Target, the bacterial toxin HicA: MKEITEDIAMLQQRIASIKFNELVRICDRWFGNPRINGGSHRVYAMPWPGDPRVNIQQGRGNTAKAYQVKQVIDALSRLEGQHGSA

Starting binder, a nanobody (VHH): QVQLVESGGGLVQAGGSLRLSCVVSGSISSLYNAGWYRQAPGKQRELVAAIMKMGVAYYVDSVKGRFTISKDNAKKTVYLQMNSLKPEDTADYFCNLRLSYGEEYNVWGQGTQVTVSS

Computed backbone of the complex, before any changes:
Amino acid sequence: MKEITEDIAMLQQRIASIKFNELVRICDRWFGNPRINGGSHRVYAMPWPGDPRVNIQQGRGNTAKAYQVKQVIDALSRLEGQHGSA
Amino acid sequence: QVQLVESGGGLVQAGGSLRLSCVVSGSISSLYNAGWYRQAPGKQRELVAAIMKMGVAYYVDSVKGRFTISKDNAKKTVYLQMNSLKPEDTADYFCNLRLSYGEEYNVWGQGTQVTVSS
């Protein structure tokens, strides 16, 4: 599970600067296959109901939106804190 | 085309243990996300535990520390080890695979009944 901790730390350092492609790679890794709506809008299913939700869209120039990066961080942090010893 | 068959349910006394199995059949070699849900009479089906494709597990608070979800990709089987069982764990337990976001990408099993007596 070091990989999830490392991804969280990297995202926290790069909330304003991470590229959309990088965010997609992390989301696909941890949350599985998204629903893709008309272009770049990716919707990921979470195991829990309600928030945090993970929806990401490409911003201008292959950028990610800061509030969506924070949603991803919140979701990853919940998974990290719930990780079983299996 | 993908089918799930749950087993391992039954009657057990409070404090006891059961291990549920969910055998995946059909044309899928890699599981994306899997989960166990339960439904008691008169209640809605609720998530119990999920295991993400990278192996990270998620548990609802009421079972955390007592239940363990795991998977064996070679046997195409998802497990739920249930320890320290309580009467409130009594329910029909369903395995689920989520192939992608959306209800049309969910595959459900038929369920296996767990009954915990005091």
């Amino acid at each position: 599970m070091k990989e999830i901790t490392e991804d969280i730390a990297m995202l926290q350092q790069r909330i304003a600067s991470i590229k959309f492609n990088e965010l997609v790679r992390i989301c696909d890794r941890w949350f599985g296959n998204p629903r893709i709506n008309g272009g770049s809008h990716r919707v990921y299913a979470m195991p829990w109901p309600g928030d945090p939700r993970v929806n990401i869209q490409q911003g201008r120039g292959n950028t990610a939106k800061a509030y969506q990066v924070k949603q991803v961080i919140d979701a990853l942090s919940r998974l990290e804190g719930q990780h079983g010893s299996a | 085309q993908v089918q799930l068959v749950e087993s391992g349910g039954g009657l057990v006394q409070a404090g006891g243990s059961l291990r549920l199995s969910c055998v995946v059949s059909g044309s899928i070699s890699s599981l994306y996300n899997a989960g166990w849900y339960r439904q008691a009479p008169g209640k809605q089906r609720e998530l119990v535990a999920a295991i993400m494709k990278m192996g990270v597990a998620y548990y609802v608070d009421s079972v955390k520390g007592r239940f363990t979800i795991s998977k064996d990709n070679a046997k195409k089987t998802v497990y739920l080890q249930m320890n320290s069982l309580k009467p409130e764990d009594t329910a029909d337990y369903f395995c689920n695979l989520r192939l992608s976001y959306g209800e049309e990408y969910n595959v459900w099993g038929q369920g296996t009944q767990v009954t915990v007596s005091s």

The site centres on HicA residues 28 to 35 and 43 to 48, with Met1 and the helix bearing Leu79 and Gln82. The binder's CDR2 lies against the target's Trp30, Phe31, Pro47, Trp48 and Leu79, while CDR3 meets target residues 33 to 35 and 43 to 45. Numbering runs sequentially along each chain, without antibody conventions. All structures, and every gain, loss or tie described here, are computed rather than measured.

## Design 1: position 105

Aspartate in place of Tyr105 in CDR3 leaves the prediction essentially unchanged. Neither residue touches HicA consistently, which may explain the tie. The starting binder remains the parent sequence.

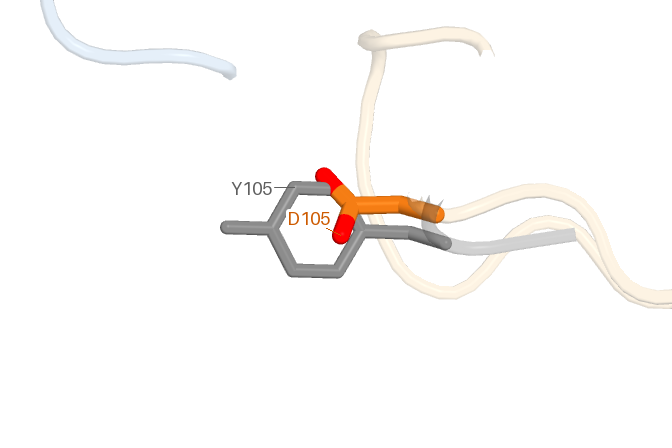
Aspartate in place of Tyr105, with the old side chain gray and the new one orange; target residues, blue in these close-ups, are too distant to be drawn here. These views use one predicted model apiece and draw its polar contacts as dashes; a bond that most other predictions lack is treated as absent in the text.

## Design 2: position 100

Arginine in place of Ser100 in CDR3 is expected to help. Serine hydrogen-bonds to the backbone of the target's Pro34, whereas the longer arginine rests against target Asn33. The binder's Tyr59 also reaches target Ala86. The added packing plausibly outweighs the lost bond, and this becomes the parent sequence.

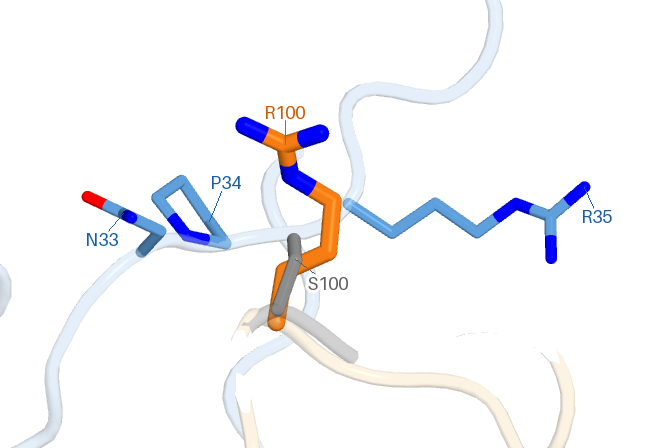
Arginine in place of Ser100, beside target Asn33, Pro34 and Arg35.

## Design 3: position 58

With valine in place of Tyr58 in CDR2, the modelled interaction gets much weaker. Tyrosine lies against the target's Pro47, Trp48 and Gln82 and hydrogen-bonds to its Arg78. The variant has no reliable pose, perhaps because valine is too short to cover this largely nonpolar patch. Tyr58 stays.

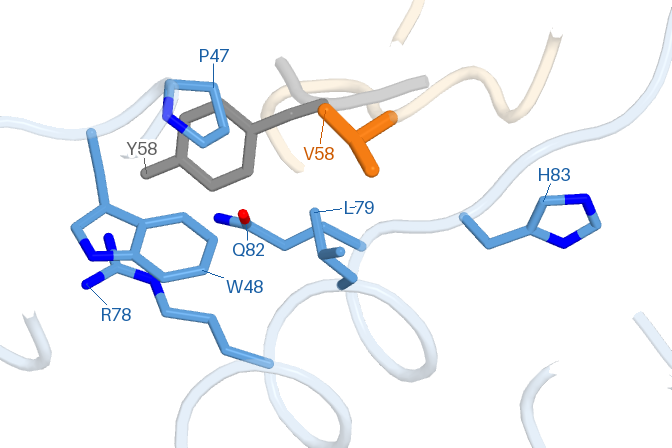
Valine in place of Tyr58, near target Pro47, Trp48, Arg78 and Gln82.

## Design 4: position 50

Leucine in place of Ala50 in CDR2 ranks lower. Alanine only grazes the target's Pro47. Leucine presses against it, but the binder's Tyr59 loses target Ala86. The larger side chain may nudge the binder out of position, and alanine is kept.

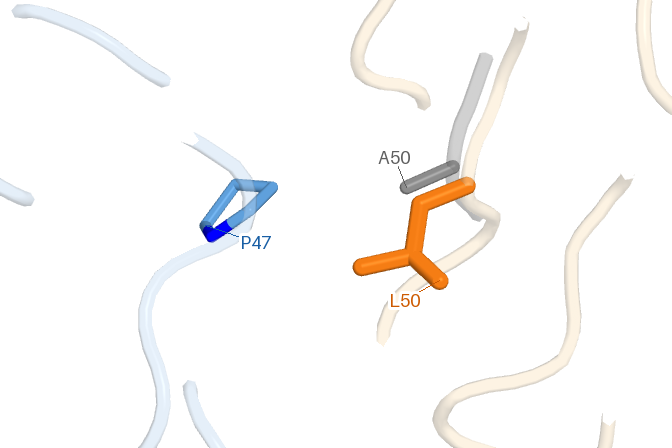
Leucine in place of Ala50, next to target Pro47.

## Design 5: position 104

Leucine in place of Glu104 in CDR3 is predicted to destabilize the complex severely. Glutamate forms a salt bridge with the target's Arg35, which an uncharged side chain cannot reproduce. No dependable binding mode emerges, and the mutation is dropped.

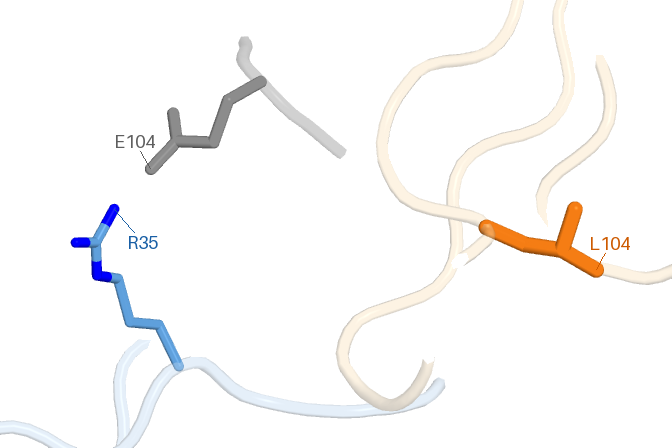
Leucine in place of Glu104, overlaid on the parent pose near target Arg35.

## Design 6: position 104

Isoleucine in place of Glu104 comes out far behind in the prediction. The salt bridge to target Arg35 is again removed, and the binder cannot be placed with confidence. Two differently shaped hydrophobic residues giving the same result suggests that the missing charge is responsible. Glu104 stays.

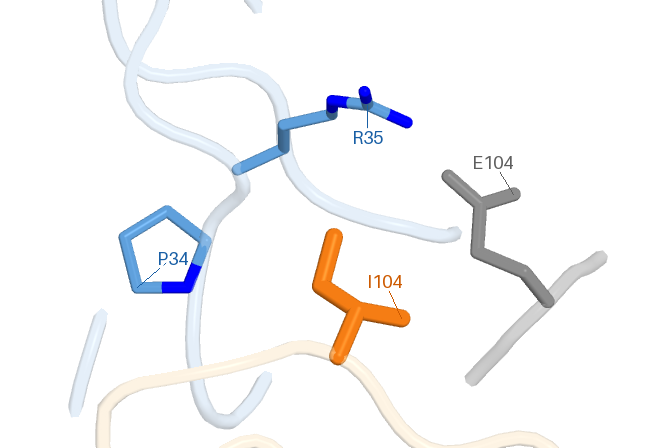
Isoleucine in place of Glu104, overlaid on the parent pose near target Pro34 and Arg35.

## Design 7: position 100

Glycine in place of Arg100 is expected to hurt. Packing against the target's Asn33 dwindles to a marginal touch, and the binder's Tyr59 leaves target Ala86. Like the serine comparison, this points to the value of a long side chain here. Arginine is retained.

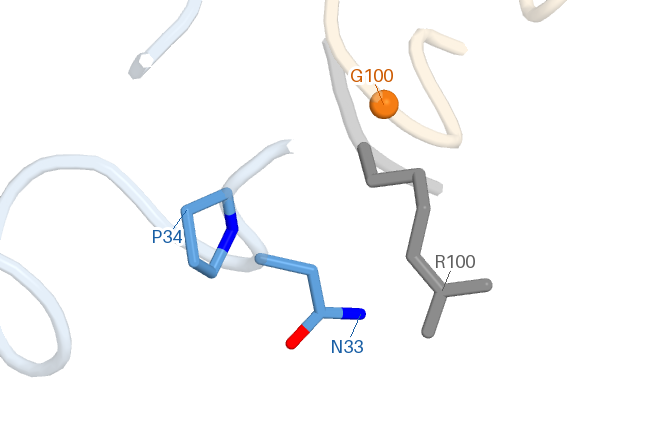
Glycine in place of Arg100, beside target Asn33 and Pro34.

## Design 8: position 105

Leucine in place of Tyr105 ranks far lower and gives no trustworthy pose. The contacts do not explain this, since tyrosine has no persistent target partner in the parent sequence and aspartate was tolerated earlier. The mutation is discarded.

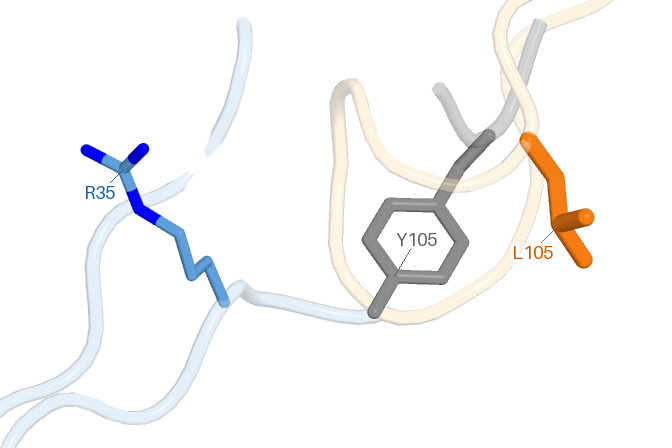
Leucine in place of Tyr105, near target Arg35.

## Design 9: positions 58 and 101

With leucine in place of Tyr58 and glycine in place of Tyr101, the modelled interaction gets stronger. Leu58 keeps the target's Trp48 and Gln82, giving up Pro47 and Arg78 for Leu79. It reaches further than valine, which may suit this patch. In CDR3, Tyr101 lies across target Arg35 and residues 43 to 45, which glycine merely skims.

Elsewhere, the binder's Tyr32 meets target Gly32, its Tyr37 hydrogen-bonds to the target's Pro47 backbone, and its Leu47 reaches target Trp48. Binder Lys53 loses target Gly32, and binder Tyr59 loses target Ala86 and a backbone bond to Gln82. Neither mutation can be credited alone, and both enter the parent sequence.

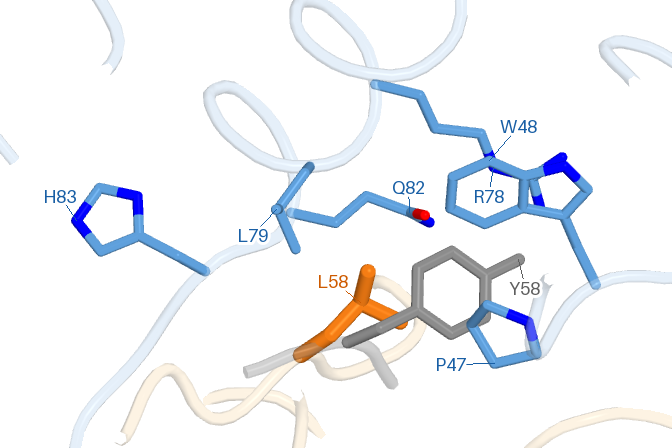
Leucine in place of Tyr58, near target Pro47, Trp48, Leu79 and Gln82.

## Design 10: positions 101 and 102

Serine in place of Gly101, together with proline in place of Gly102, is expected to hurt badly. Both glycines brush the target's Arg35 and Val43, and the variant has no credible pose. The mutations may restrict the shape of CDR3, though their effects cannot be separated. Both glycines stay.

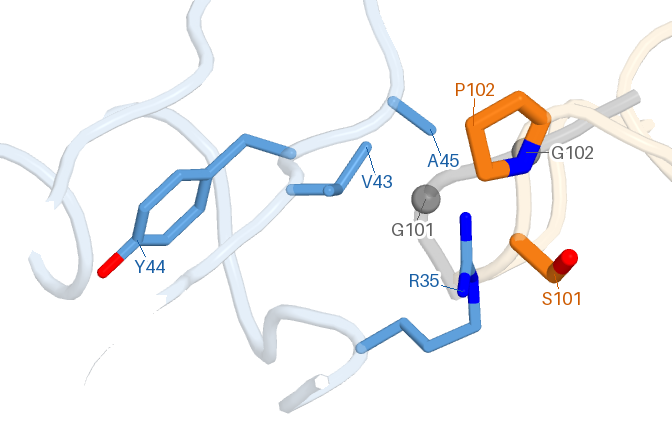
Serine and proline in place of Gly101 and Gly102, near target Arg35, Val43, Tyr44 and Ala45.

## Design 11: position 59

Tryptophan in place of Tyr59 in CDR2 falls far behind in the prediction. In the current parent sequence, tyrosine pairs backbone to backbone with the target's Gln82, lies along Gly84 and Ser85, and hydrogen-bonds to the Ser85 backbone. Tryptophan keeps a bond to Gln82 but shifts to target His83, as binder Val56 also picks up that residue. The binder's Lys64 loses its bonds to the backbone of target Gly81 and His83, and its Thr68 loses target Ala86. The larger ring apparently displaces HicA's C-terminal tail, and it is not adopted.

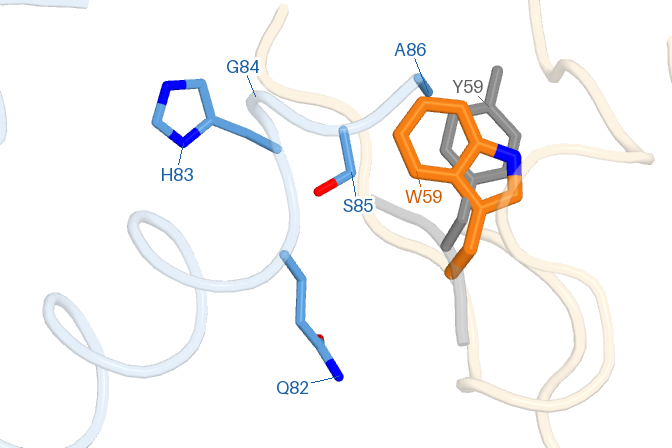
Tryptophan in place of Tyr59, beside target residues Gln82 to Ala86.

## Design 12: position 59

Threonine in place of Tyr59 weakens the modelled interaction. Of tyrosine's contacts, only packing on the target's Ser85 survives. The binder's Ala57 gains a backbone bond to target His83, but Lys64 loses its bond there, while binder Val56 and Leu58 lose target Met1 and Trp48, respectively. Threonine seems too small to support the tail, so tyrosine remains.

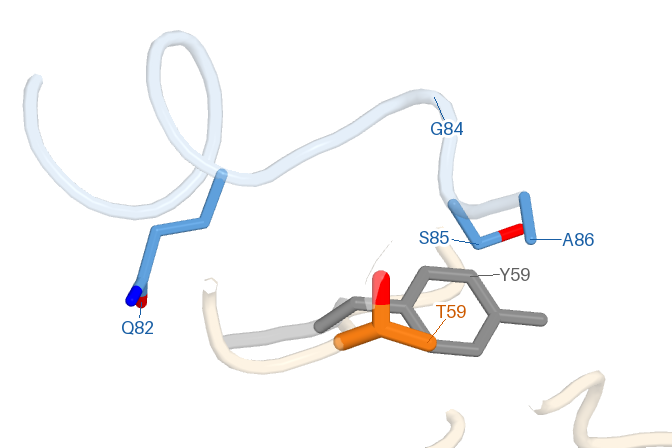
Threonine in place of Tyr59, beside target Gln82, Gly84, Ser85 and Ala86.

## Design 13: positions 32 and 105

Threonine in place of Tyr32 in CDR1, with aspartate in place of Tyr105, ranks lower. The tyrosines rest on the target's Gly32 and Arg35, respectively, and neither replacement holds a contact. Binder Gly101 gains a backbone bond to target Asn33, apparently too little to compensate. Aspartate was neutral in design 1, but Tyr105 had no steady partner then, so either mutation could be responsible. Neither is kept.

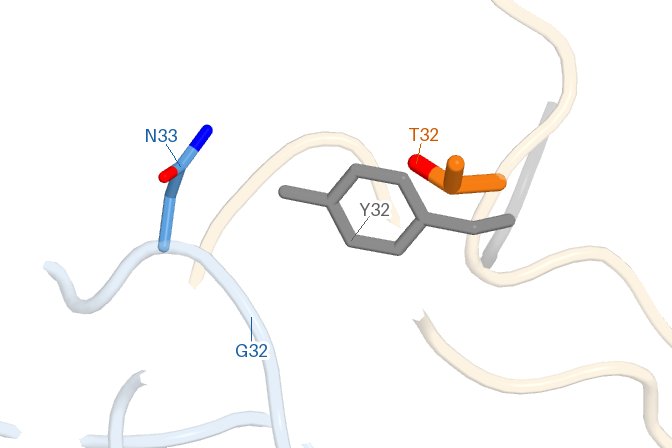
Threonine in place of Tyr32, near target Gly32 and Asn33.

## Design 14: position 101

Valine in place of Gly101 is predicted to destabilize the complex greatly. It turns light contact into packing on the target's Val43, Tyr44 and Ala45, and binder Asn33 and Lys53 gain target Ala45 and Gly32, respectively. However, the binder's Tyr32, Leu47 and Met52 lose target Gly32, Pro47 and Leu79, in that order. Tyrosine fitted here earlier, so valine's branching close to the backbone is a likelier cause than size. Glycine stays.

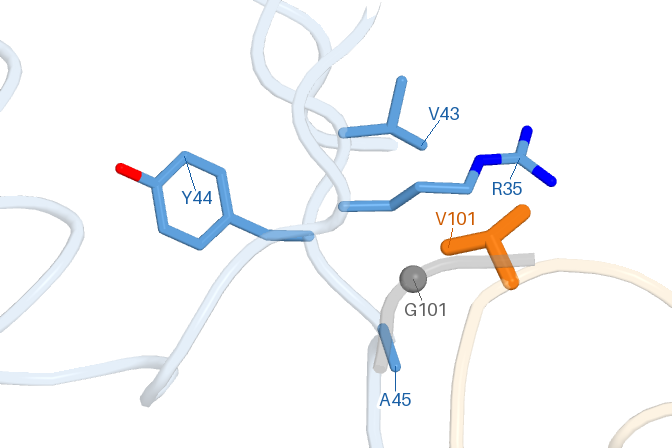
Valine in place of Gly101, near target Arg35, Val43, Tyr44 and Ala45.

## Design 15: position 98

Lysine in place of Arg98 in CDR3 comes out ahead in the prediction. Arginine touches the target's Ala45 and Pro47, whereas lysine lies against Ala45 and Met46. Binder Gly101 also pairs its backbone with that of target Asn33. The slimmer side chain keeps the charge and may let the loop settle more closely. This becomes the parent sequence.

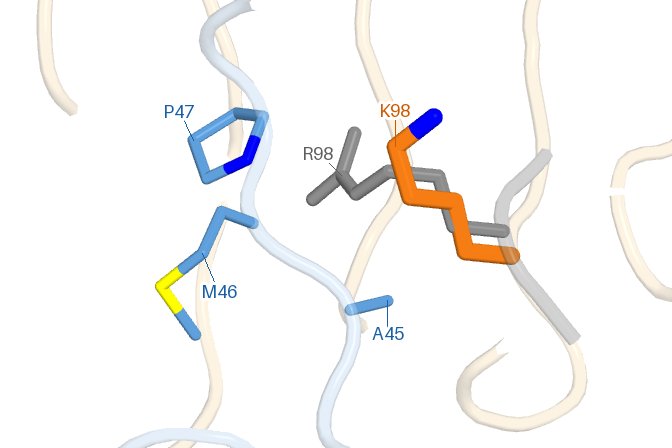
Lysine in place of Arg98, beside target Ala45, Met46 and Pro47.

## Design 16: position 33

Threonine in place of the binder's Asn33 in CDR1 is expected to hurt. Asparagine hydrogen-bonds to the backbone of target Phe31, which the shorter threonine scarcely reaches. New packing of binder Tyr32 on target Asn33 and binder Met52 on target Phe31 does not appear to replace that bond. Asparagine is retained.

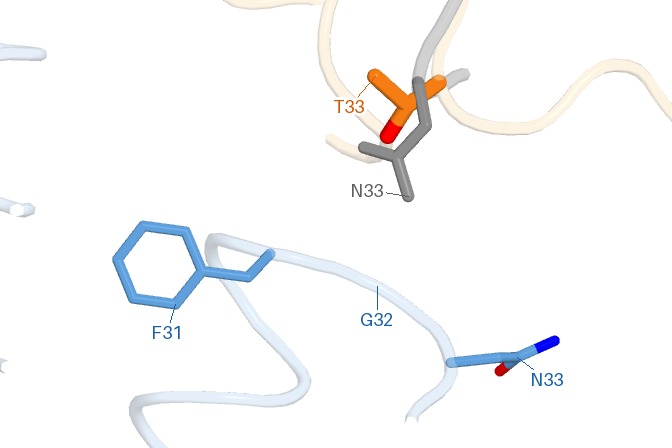
Threonine in place of binder Asn33, near target Phe31, Gly32 and Asn33.

## Design 17: position 31

Lysine in place of Leu31 in CDR1 is predicted to stabilize the complex. Leucine makes no lasting target contact, while lysine's backbone hydrogen-bonds to target Asn33. The binder's Lys53 trades its bond to the target's Asp28 backbone for one to Asn33, its Met52 moves from target Leu79 to Phe31, and its Tyr32 leaves target Gly32. The benefit may therefore come from repositioning the loop more than from the added charge. The mutation is kept.

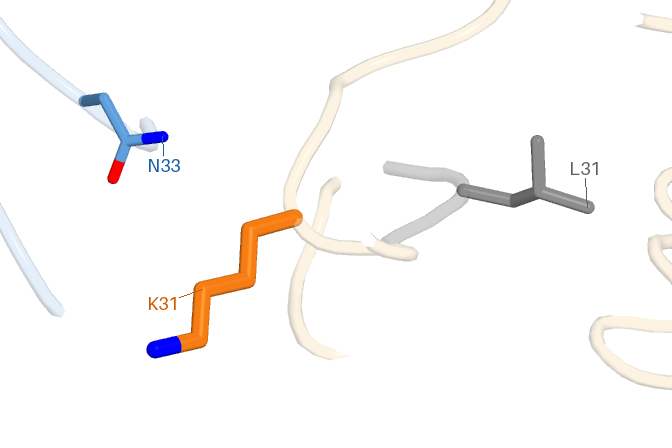
Lysine in place of Leu31, with the previous binder overlaid on the new pose near target Asn33.

## Final sequence and site preferences

Design 17 is the best overall, carrying Lys31, Leu58, Lys98, Arg100 and Gly101. It ranks far above the starting binder, with a confidently predicted interface.

Final binder: QVQLVESGGGLVQAGGSLRLSCVVSGSISSKYNAGWYRQAPGKQRELVAAIMKMGVALYVDSVKGRFTISKDNAKKTVYLQMNSLKPEDTADYFCNLKLRGGEEYNVWGQGTQVTVSS

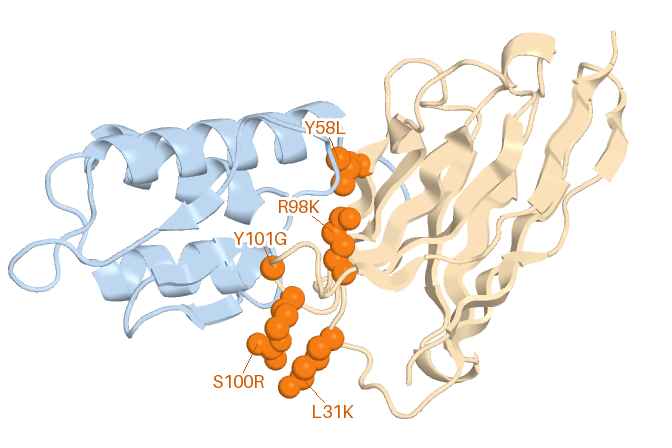
The final complex, with HicA pale blue, the binder pale orange and side chains that differ from the start as orange spheres.

The predictions favor nonpolar coverage of HicA's Trp30, Phe31, Pro47, Trp48 and Leu79, supplied by the binder's Leu47, Met52, Met54, Val56 and Leu58, with a small residue at position 50. Binder Tyr59, supported by Lys64, holds the target's C-terminal tail.

At the polar side of the site, they favor glutamate at binder position 104 opposite target Arg35, asparagine at 33 for the target's Phe31 backbone, and lysine at 98 beside target Ala45 and Met46. Binder Lys31, Lys53, Leu99, Arg100 and Gly101 gather around target Asn33, with several bonding through their backbones.

The predictions disfavor hydrophobic replacements for Glu104, leucine at 50 or 105, valine at 58 or 101, tryptophan or threonine at 59, threonine at 33, glycine at 100, and serine with proline at 101 and 102. Extra local packing is not expected to help when it costs contacts elsewhere.